# Designing a nanobody against a carrier domain-containing protein

The target, a carrier domain-containing protein: MITSKVHAIWGRALNRDDFSDDDNFFILGGNSLTMTRIQREIHAEIGVAVPMDLLFRKSTVKEISEHIGAALSAD

The starting nanobody, numbered sequentially along its chain: QLQLVESGGGLVQAGGSLRLSCTASGSTYDMGWFRQGPGKEREFVAYILSIGGTTYYADSVKGRFTISRDNAKNTLYLQMNSLKSEDTAVYYCAAFDLANLERNVWGKGTRVTVSS

Backbone model:
């Protein structure tokens, strides 16, 4: 599942696993470096290139997973 | 310890302008503005990188709000123009420690109310 993969990517970047898909990335301790890491891992593991500005706007696992799912379906 | 102090909030009519300030005790952090409207979750407004100064904006404020910083004064700014009632919220300054994920800091917020 895309959501499960994104959750795992966030967990590695944030070095924690105690969060839900609705939690805000920056409230969890994220920053621009961890966001860059997330961008690279989404591309490597899921094959979708997500621009940094979109990652800032879609800053929960749920929101970005919805975007990624839509992007994959449009192919 | 890093402390963030916001100021500049207040009551303003729709179409008006305000400038928020946030004074930090350090100068090596990414910084940003977030806001929380009545009954809503805290949302992203703007972010500025510590190195290079690249900025990111939420779609709802792009073209109307400008984030900037004055490193000599350790001060972050948010210039808010063409204010709308939807911009009514408590605005929070944040500093993001790129070396230590446990050290992100949030201010207590400053209230902005936009009247119709």
């Amino acid at each position: 599942m895309i959501t499960s993969k994104v959750h795992a990517i966030w967990g590695r970047a944030l070095n924690r696993d105690d969060f839900s898909d609705d939690d805000n990335f920056f409230i969890l301790g994220g920053n621009s470096l961890t966001m860059t890491r997330i961008q690279r891992e989404i591309h490597a593991e899921i094959g979708v290139a997500v621009p940094m500005d979109l990652l800032f706007r879609k800053s929960t696992v749920k929101e970005i997973s919805e975007h990624i799912g839509a992007a994959l379906s449009a192919d | 310890q890093l402390q963030l102090v916001e100021s500049g909030g207040g009551l303003v009519q729709a179409g008006g302008s305000l400038r928020l300030s946030c004074t930090a005790s350090g100068s090596t952090y990414d910084m940003g503005w977030f806001r929380q409207g009545p009954g809503k979750e805290r949302e992203f407004v703007a972010y500025i990188l510590s190195i290079g100064g690249t900025t990111y904006y939420a779609d709802s404020v792009k073209g109307r709000f400008t984030i900037s910083r004055d490193n000599a004064k350790n001060t972050l700014y948010l210039q808010m123009n063409s204010l709308k009632s939807e911009d009514t919220a408590v605005y929070y300054c944040a500093a993001f420690d790129l070396a230590n994920l446990e050290r992100n800091v949030w201010g207590k917020g400053t209230r902005v109310t936009v009247s119709s």

Every structure and every effect on binding described here is a computer prediction, not a measurement.

## 1. Binder position 104

How does the nanobody fare with isoleucine in place of Asn104? It ranks about the same as the parent (the best design so far, here the starting sequence), so asparagine stays. Asn104 hydrogen-bonds to the target backbone at Gly29 and Gly30. Isoleucine gives up those bonds but still touches Gly29 and reaches the target's Ile27, so nonpolar contact may offset the loss.

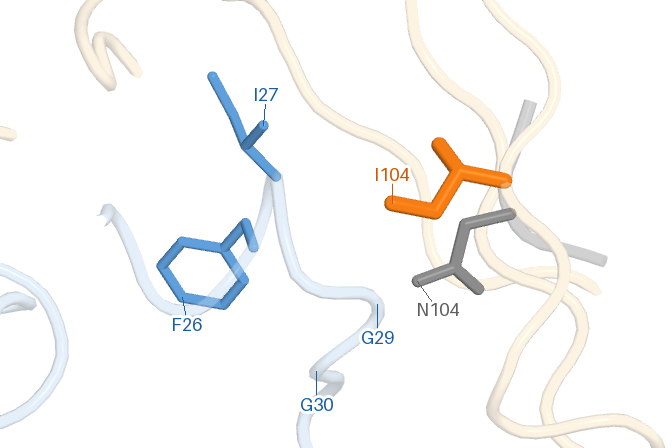
Isoleucine (orange) in place of Asn104 (gray), with target Phe26, Ile27, Gly29 and Gly30 in blue. Here and below, any dashes link polar atoms that lie close in one sampled model; the text follows the consensus of the predictions, so the two can differ.

## 2. Binder position 56

What happens with isoleucine in place of Tyr56? The variant ranks worse. Tyrosine lies against the target's Met52, Asp53 and Phe56, whereas isoleucine reaches only Phe56. A short, branched side chain probably cannot cover this surface as a broad ring does.

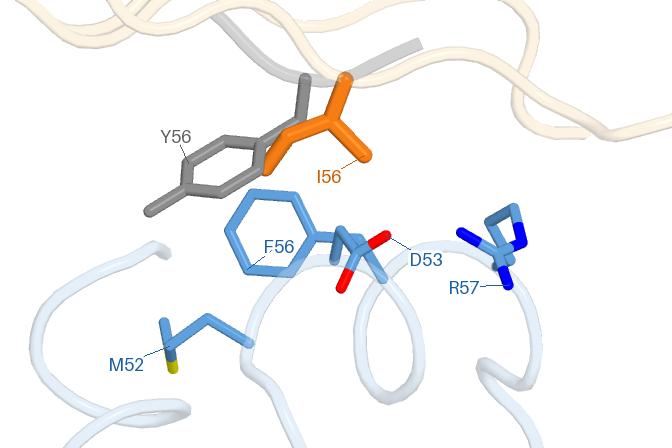
Isoleucine in place of Tyr56, with target Met52, Asp53, Phe56 and Arg57.

## 3. Binder position 47

What does methionine in place of Tyr47 do? It gives a worse ranking. Tyrosine touches the target's Phe26, Ser32 and Phe56 and hydrogen-bonds to the Ser32 backbone. Methionine keeps the contacts with the phenylalanines but loses the link to Ser32, suggesting that nonpolar contact is only part of this residue's job.

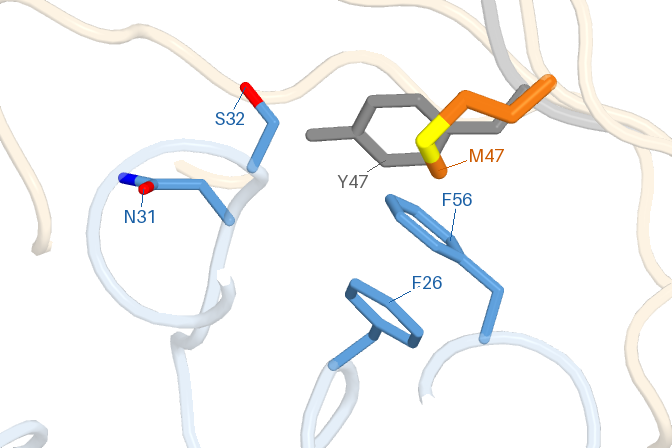
Methionine in place of Tyr47, with target Phe26, Asn31, Ser32 and Phe56.

## 4. Binder position 47

How does phenylalanine in place of Tyr47 compare? This variant also ranks worse than the parent. The ring still meets the target's Phe26 and Phe56, but the contact and hydrogen bond with Ser32 disappear. Because the mutation removes only the hydroxyl, it points to that group as a useful part of tyrosine.

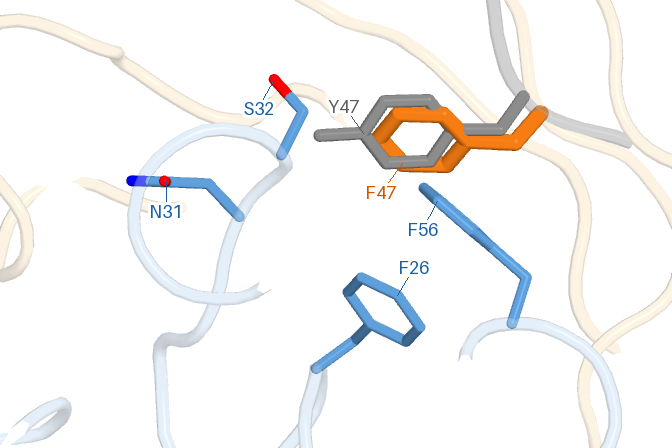
Phenylalanine in place of Tyr47, with target Phe26, Asn31, Ser32 and Phe56.

## 5. Binder position 47

Where does valine in place of Tyr47 rank? It ranks worse. Of tyrosine's partners on the target, the much smaller valine retains only Phe56. The binder's Asp30 gains a hydrogen bond to the backbone of target Ser32, apparently too little to compensate.

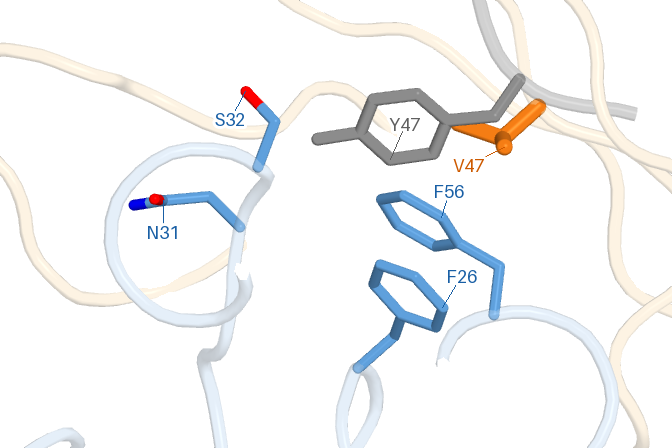
Valine in place of Tyr47, with target Phe26, Asn31, Ser32 and Phe56.

## 6. Binder position 47

What follows from isoleucine in place of Tyr47? The ranking is worse, and the parent keeps tyrosine. Like valine, isoleucine touches the target's Phe56 but misses Phe26 and Ser32. A new salt bridge between binder Lys62 and target Asp53 does not appear to make up the difference.

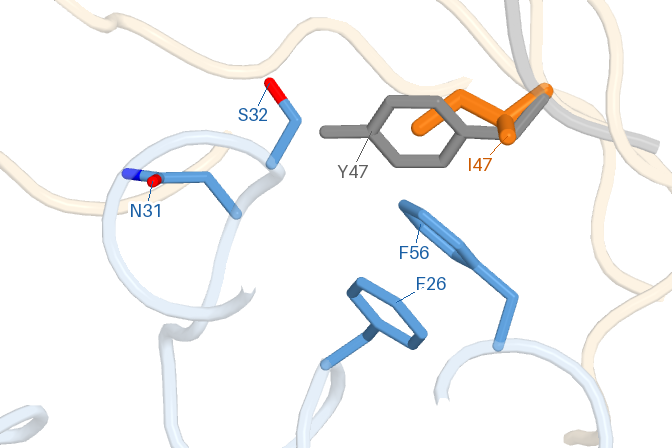
Isoleucine in place of Tyr47, with target Phe26, Asn31, Ser32 and Phe56.

## 7. Binder position 56

How does the design respond to leucine in place of Tyr56? It ranks worse. Leucine keeps the target's Phe56 but loses Met52 and Asp53. As with isoleucine here, binder Asp59 no longer rests against target Arg57, and binder Lys62 comes close to that arginine. Both the smaller footprint and the neighboring positive charges may contribute.

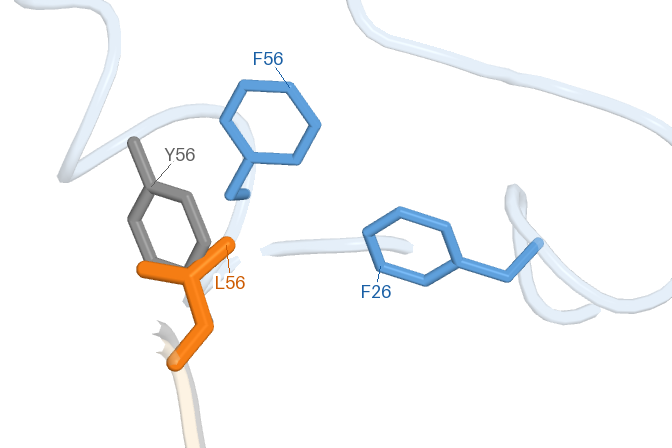
Leucine in place of Tyr56, with the old binder laid onto the new pose beside target Phe26 and Phe56.

## 8. Binder position 56

What is the effect of phenylalanine in place of Tyr56? The ranking is essentially unchanged, and tyrosine stays. Phenylalanine preserves the contacts with the target's Met52, Asp53 and Phe56. Set beside isoleucine and leucine, this suggests that in this pose the aromatic ring matters and the hydroxyl adds little.

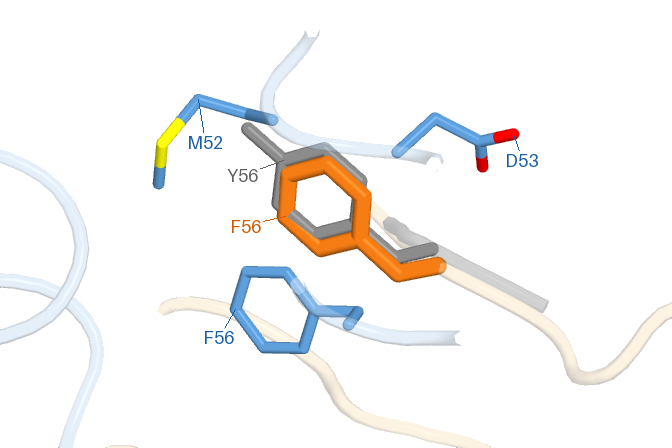
Phenylalanine in place of Tyr56, with target Met52, Asp53 and Phe56.

## 9. Binder position 101

What happens with methionine in place of Leu101? The variant ranks better and becomes the parent. Leucine touches the target's Leu14 and Thr34, while methionine settles against Gly29 in a target loop. Binder Asp30 also gains a hydrogen bond to the backbone of target Ser32. The flexible, unbranched chain may fit this loop more easily, though the contacts alone do not establish why.

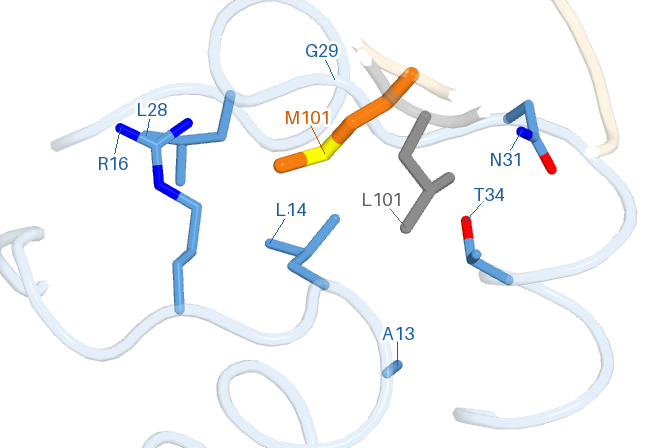
Methionine in place of Leu101, with target residues including Leu14, Gly29, Asn31 and Thr34.

## 10. Binder position 30

How does leucine in place of Asp30 fare? It ranks far worse than the new parent. Aspartate hydrogen-bonds to the side chain and backbone of the target's Ser32, which a leucine side chain cannot do. That loss is a plausible cause, but the variant has no reliably predicted arrangement on the target, so its contacts are unknown.

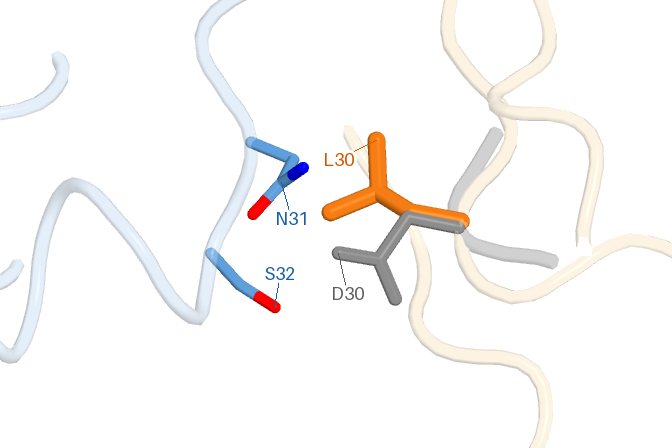
Leucine in place of Asp30, with the variant laid onto the earlier design's pose beside target Asn31 and Ser32.

## 11. Binder position 49

What does valine in place of Leu49 do? The variant ranks about level with the parent, which keeps leucine. Leu49 only grazes the target's Ser32, and valine makes fuller contact with it. A closer contact evidently need not improve the ranking.

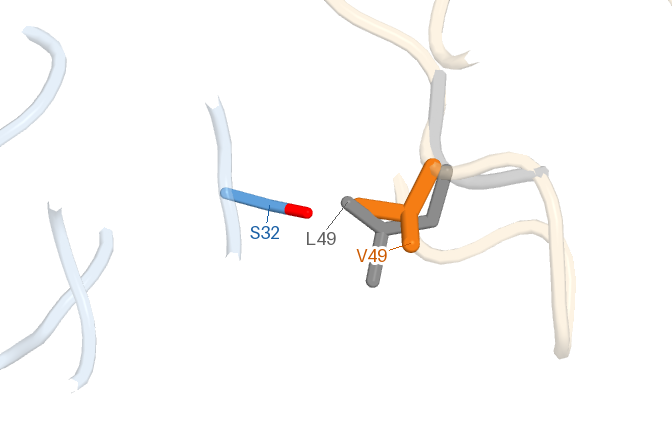
Valine in place of Leu49, with target Ser32.

## 12. Binder position 98

Where does proline in place of Leu98 leave the design? It ranks worse. Leucine lies against the target's Asn31 and Leu33, while proline meets only Leu33. Binder Asp30 also loses its bond to the backbone of target Ser32. Proline's short reach and constrained backbone may both disturb the fit.

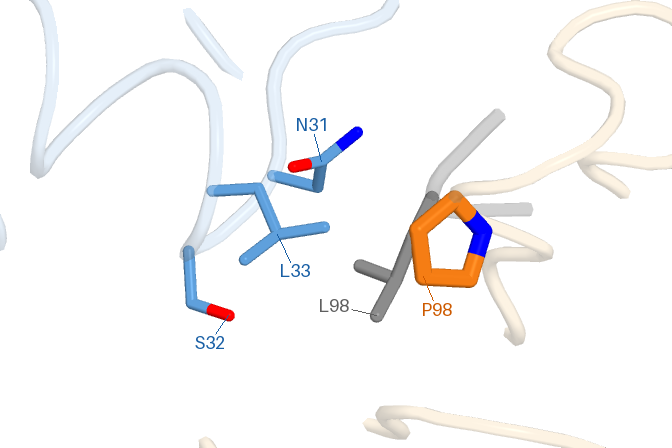
Proline in place of Leu98, with target Asn31, Ser32 and Leu33.

## 13. Binder position 30

How does histidine in place of Asp30 compare? The ranking is far worse. As with leucine, the binder cannot be placed on the target with confidence. Histidine can form hydrogen bonds, so polarity alone seems insufficient: the target's Ser32 probably suits the size and geometry of aspartate's carboxylate.

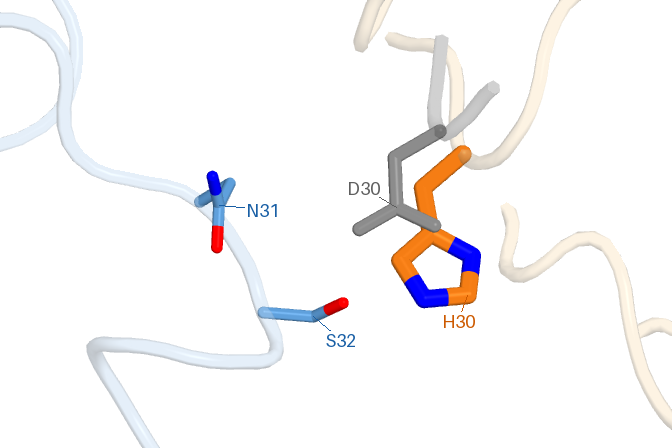
Histidine in place of Asp30, with target Asn31 and Ser32.

## 14. Binder position 96

What follows from glutamate in place of Phe96? This mutation ranks worse. Phenylalanine touches the target's Phe26 and Asn31, whereas glutamate keeps Asn31, loses Phe26 and hydrogen-bonds to Ser32. The pose shifts, and binder Asp30 and Tyr47 lose their bonds to that serine's backbone. Glutamate may be competing for a partner that is already well served, while giving up aromatic contact.

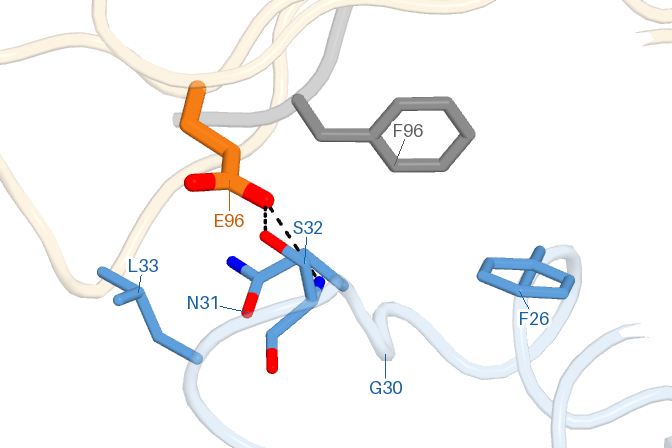
Glutamate in place of Phe96, with target Phe26, Gly30, Asn31, Ser32 and Leu33.

## 15. Binder position 104

What is the effect of arginine in place of Asn104? The variant ranks far better and becomes the parent, carrying Met101 with it. Asparagine hydrogen-bonds to the target backbone at Gly29, while arginine bonds to it at Phe26 and Ile27. Its long side chain ends in a group rich in hydrogen-bond donors, which probably suits the backbone carbonyls there.

The pose also shifts. Binder Tyr29 now meets target Ser32 and Leu33, and binder Asp30 meets target Asn31. Binder Phe44 and Tyr47 leave target Phe56, and Tyr47 gives up its bond to Ser32. The gain may therefore reflect the whole rearrangement.

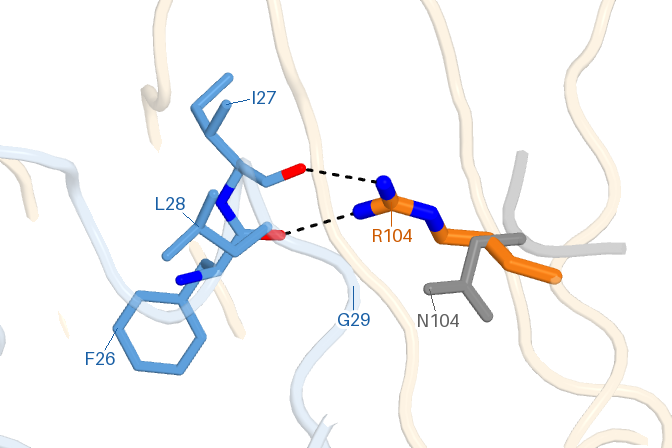
Arginine in place of Asn104, with target Phe26, Ile27, Leu28 and Gly29.

## 16. Binder position 47

How does the design respond to histidine in place of Tyr47? It ranks worse. In the parent's new pose, tyrosine touches the target's Phe26 and hydrogen-bonds to the Gly30 backbone. Histidine keeps the Phe26 contact but lacks the bond, probably because it is too short.

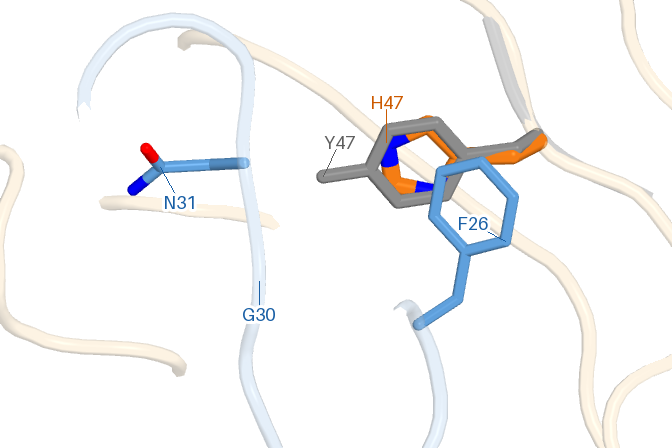
Histidine in place of Tyr47, with target Phe26, Gly30 and Asn31.

## 17. Binder position 104

What happens with leucine in place of Arg104? The variant ranks far worse. Arginine's hydrogen bonds to the target backbone vanish, and leucine merely brushes Phe26 and Gly29. Binder Tyr29 also loses contact with target Ser32. Together with the asparagine and isoleucine results, this suggests that the benefit requires both reach and hydrogen-bond donors.

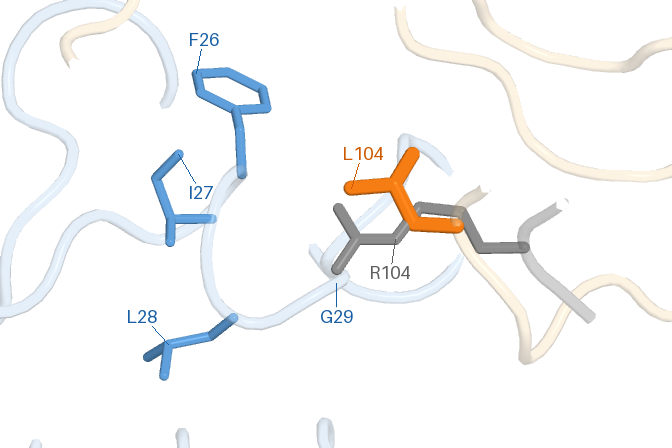
Leucine in place of Arg104, with target Phe26, Ile27, Leu28 and Gly29.

## 18. Binder position 29

How does arginine in place of Tyr29 fare? It ranks far worse, and the parent stands. Tyrosine rests against the target's Ser32 and Leu33, but the variant yields no trustworthy pose for comparison. A flexible, charged side chain may be a poor substitute for a ring beside the nonpolar Leu33.

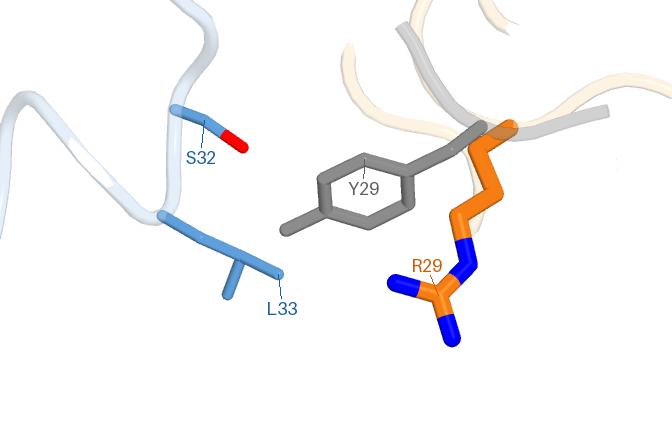
Arginine in place of Tyr29, with target Ser32 and Leu33.

## The final design and what the target favors

The best design is variant 15, with methionine in place of Leu101 and arginine in place of Asn104. It ranks far better than the start, and its interface is predicted with confidence.

Its sequence: QLQLVESGGGLVQAGGSLRLSCTASGSTYDMGWFRQGPGKEREFVAYILSIGGTTYYADSVKGRFTISRDNAKNTLYLQMNSLKSEDTAVYYCAAFDLANMERRVWGKGTRVTVSS

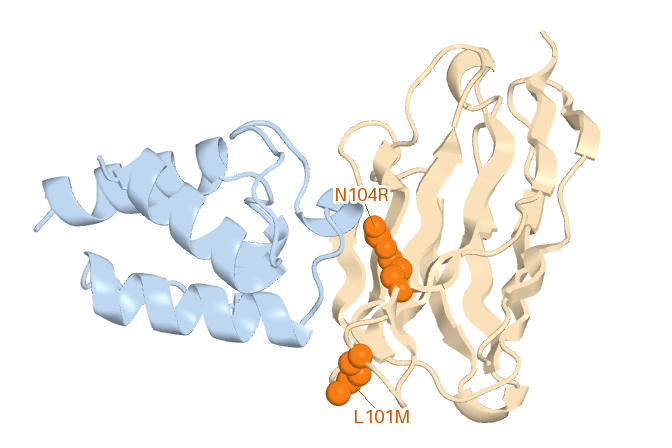
The whole final complex, with the target pale blue, the binder pale orange and the changed side chains, Met101 and Arg104, as orange spheres.

The predictions favor a binder that hydrogen-bonds to the target backbone between Phe26 and Ser32. On the binder, this calls for a long donor, arginine, at 104 to reach target Phe26 and Ile27, and a compact acceptor, aspartate, at 30 for target Ser32. Position 47 favors tyrosine, whose ring meets target Phe26 while its hydroxyl reaches the backbone. Methionine is preferred over leucine at 101, where it ends up touching target Leu33 and bonding through its own backbone to target Asn31.

Aromatic side chains supply much of the remaining modelled interface. Binder Tyr29 covers target Ser32 and Leu33, binder Phe96 lies along target Gly29 to Asn31, and binder Phe34 and Phe44, both untested, meet target Phe26. Binder position 56 favors a ring against target Phe56. Phenylalanine serves there in the earlier pose, but in the final one Tyr56 also hydrogen-bonds to target Asp53, so the two may no longer be interchangeable.

The predictions argue against trading the binder's rings at 47 and 56 for aliphatic side chains, or removing the hydroxyl at 47. They also disfavor arginine at 29, glutamate at 96, proline at 98, leucine or histidine at 30, and leucine at 104.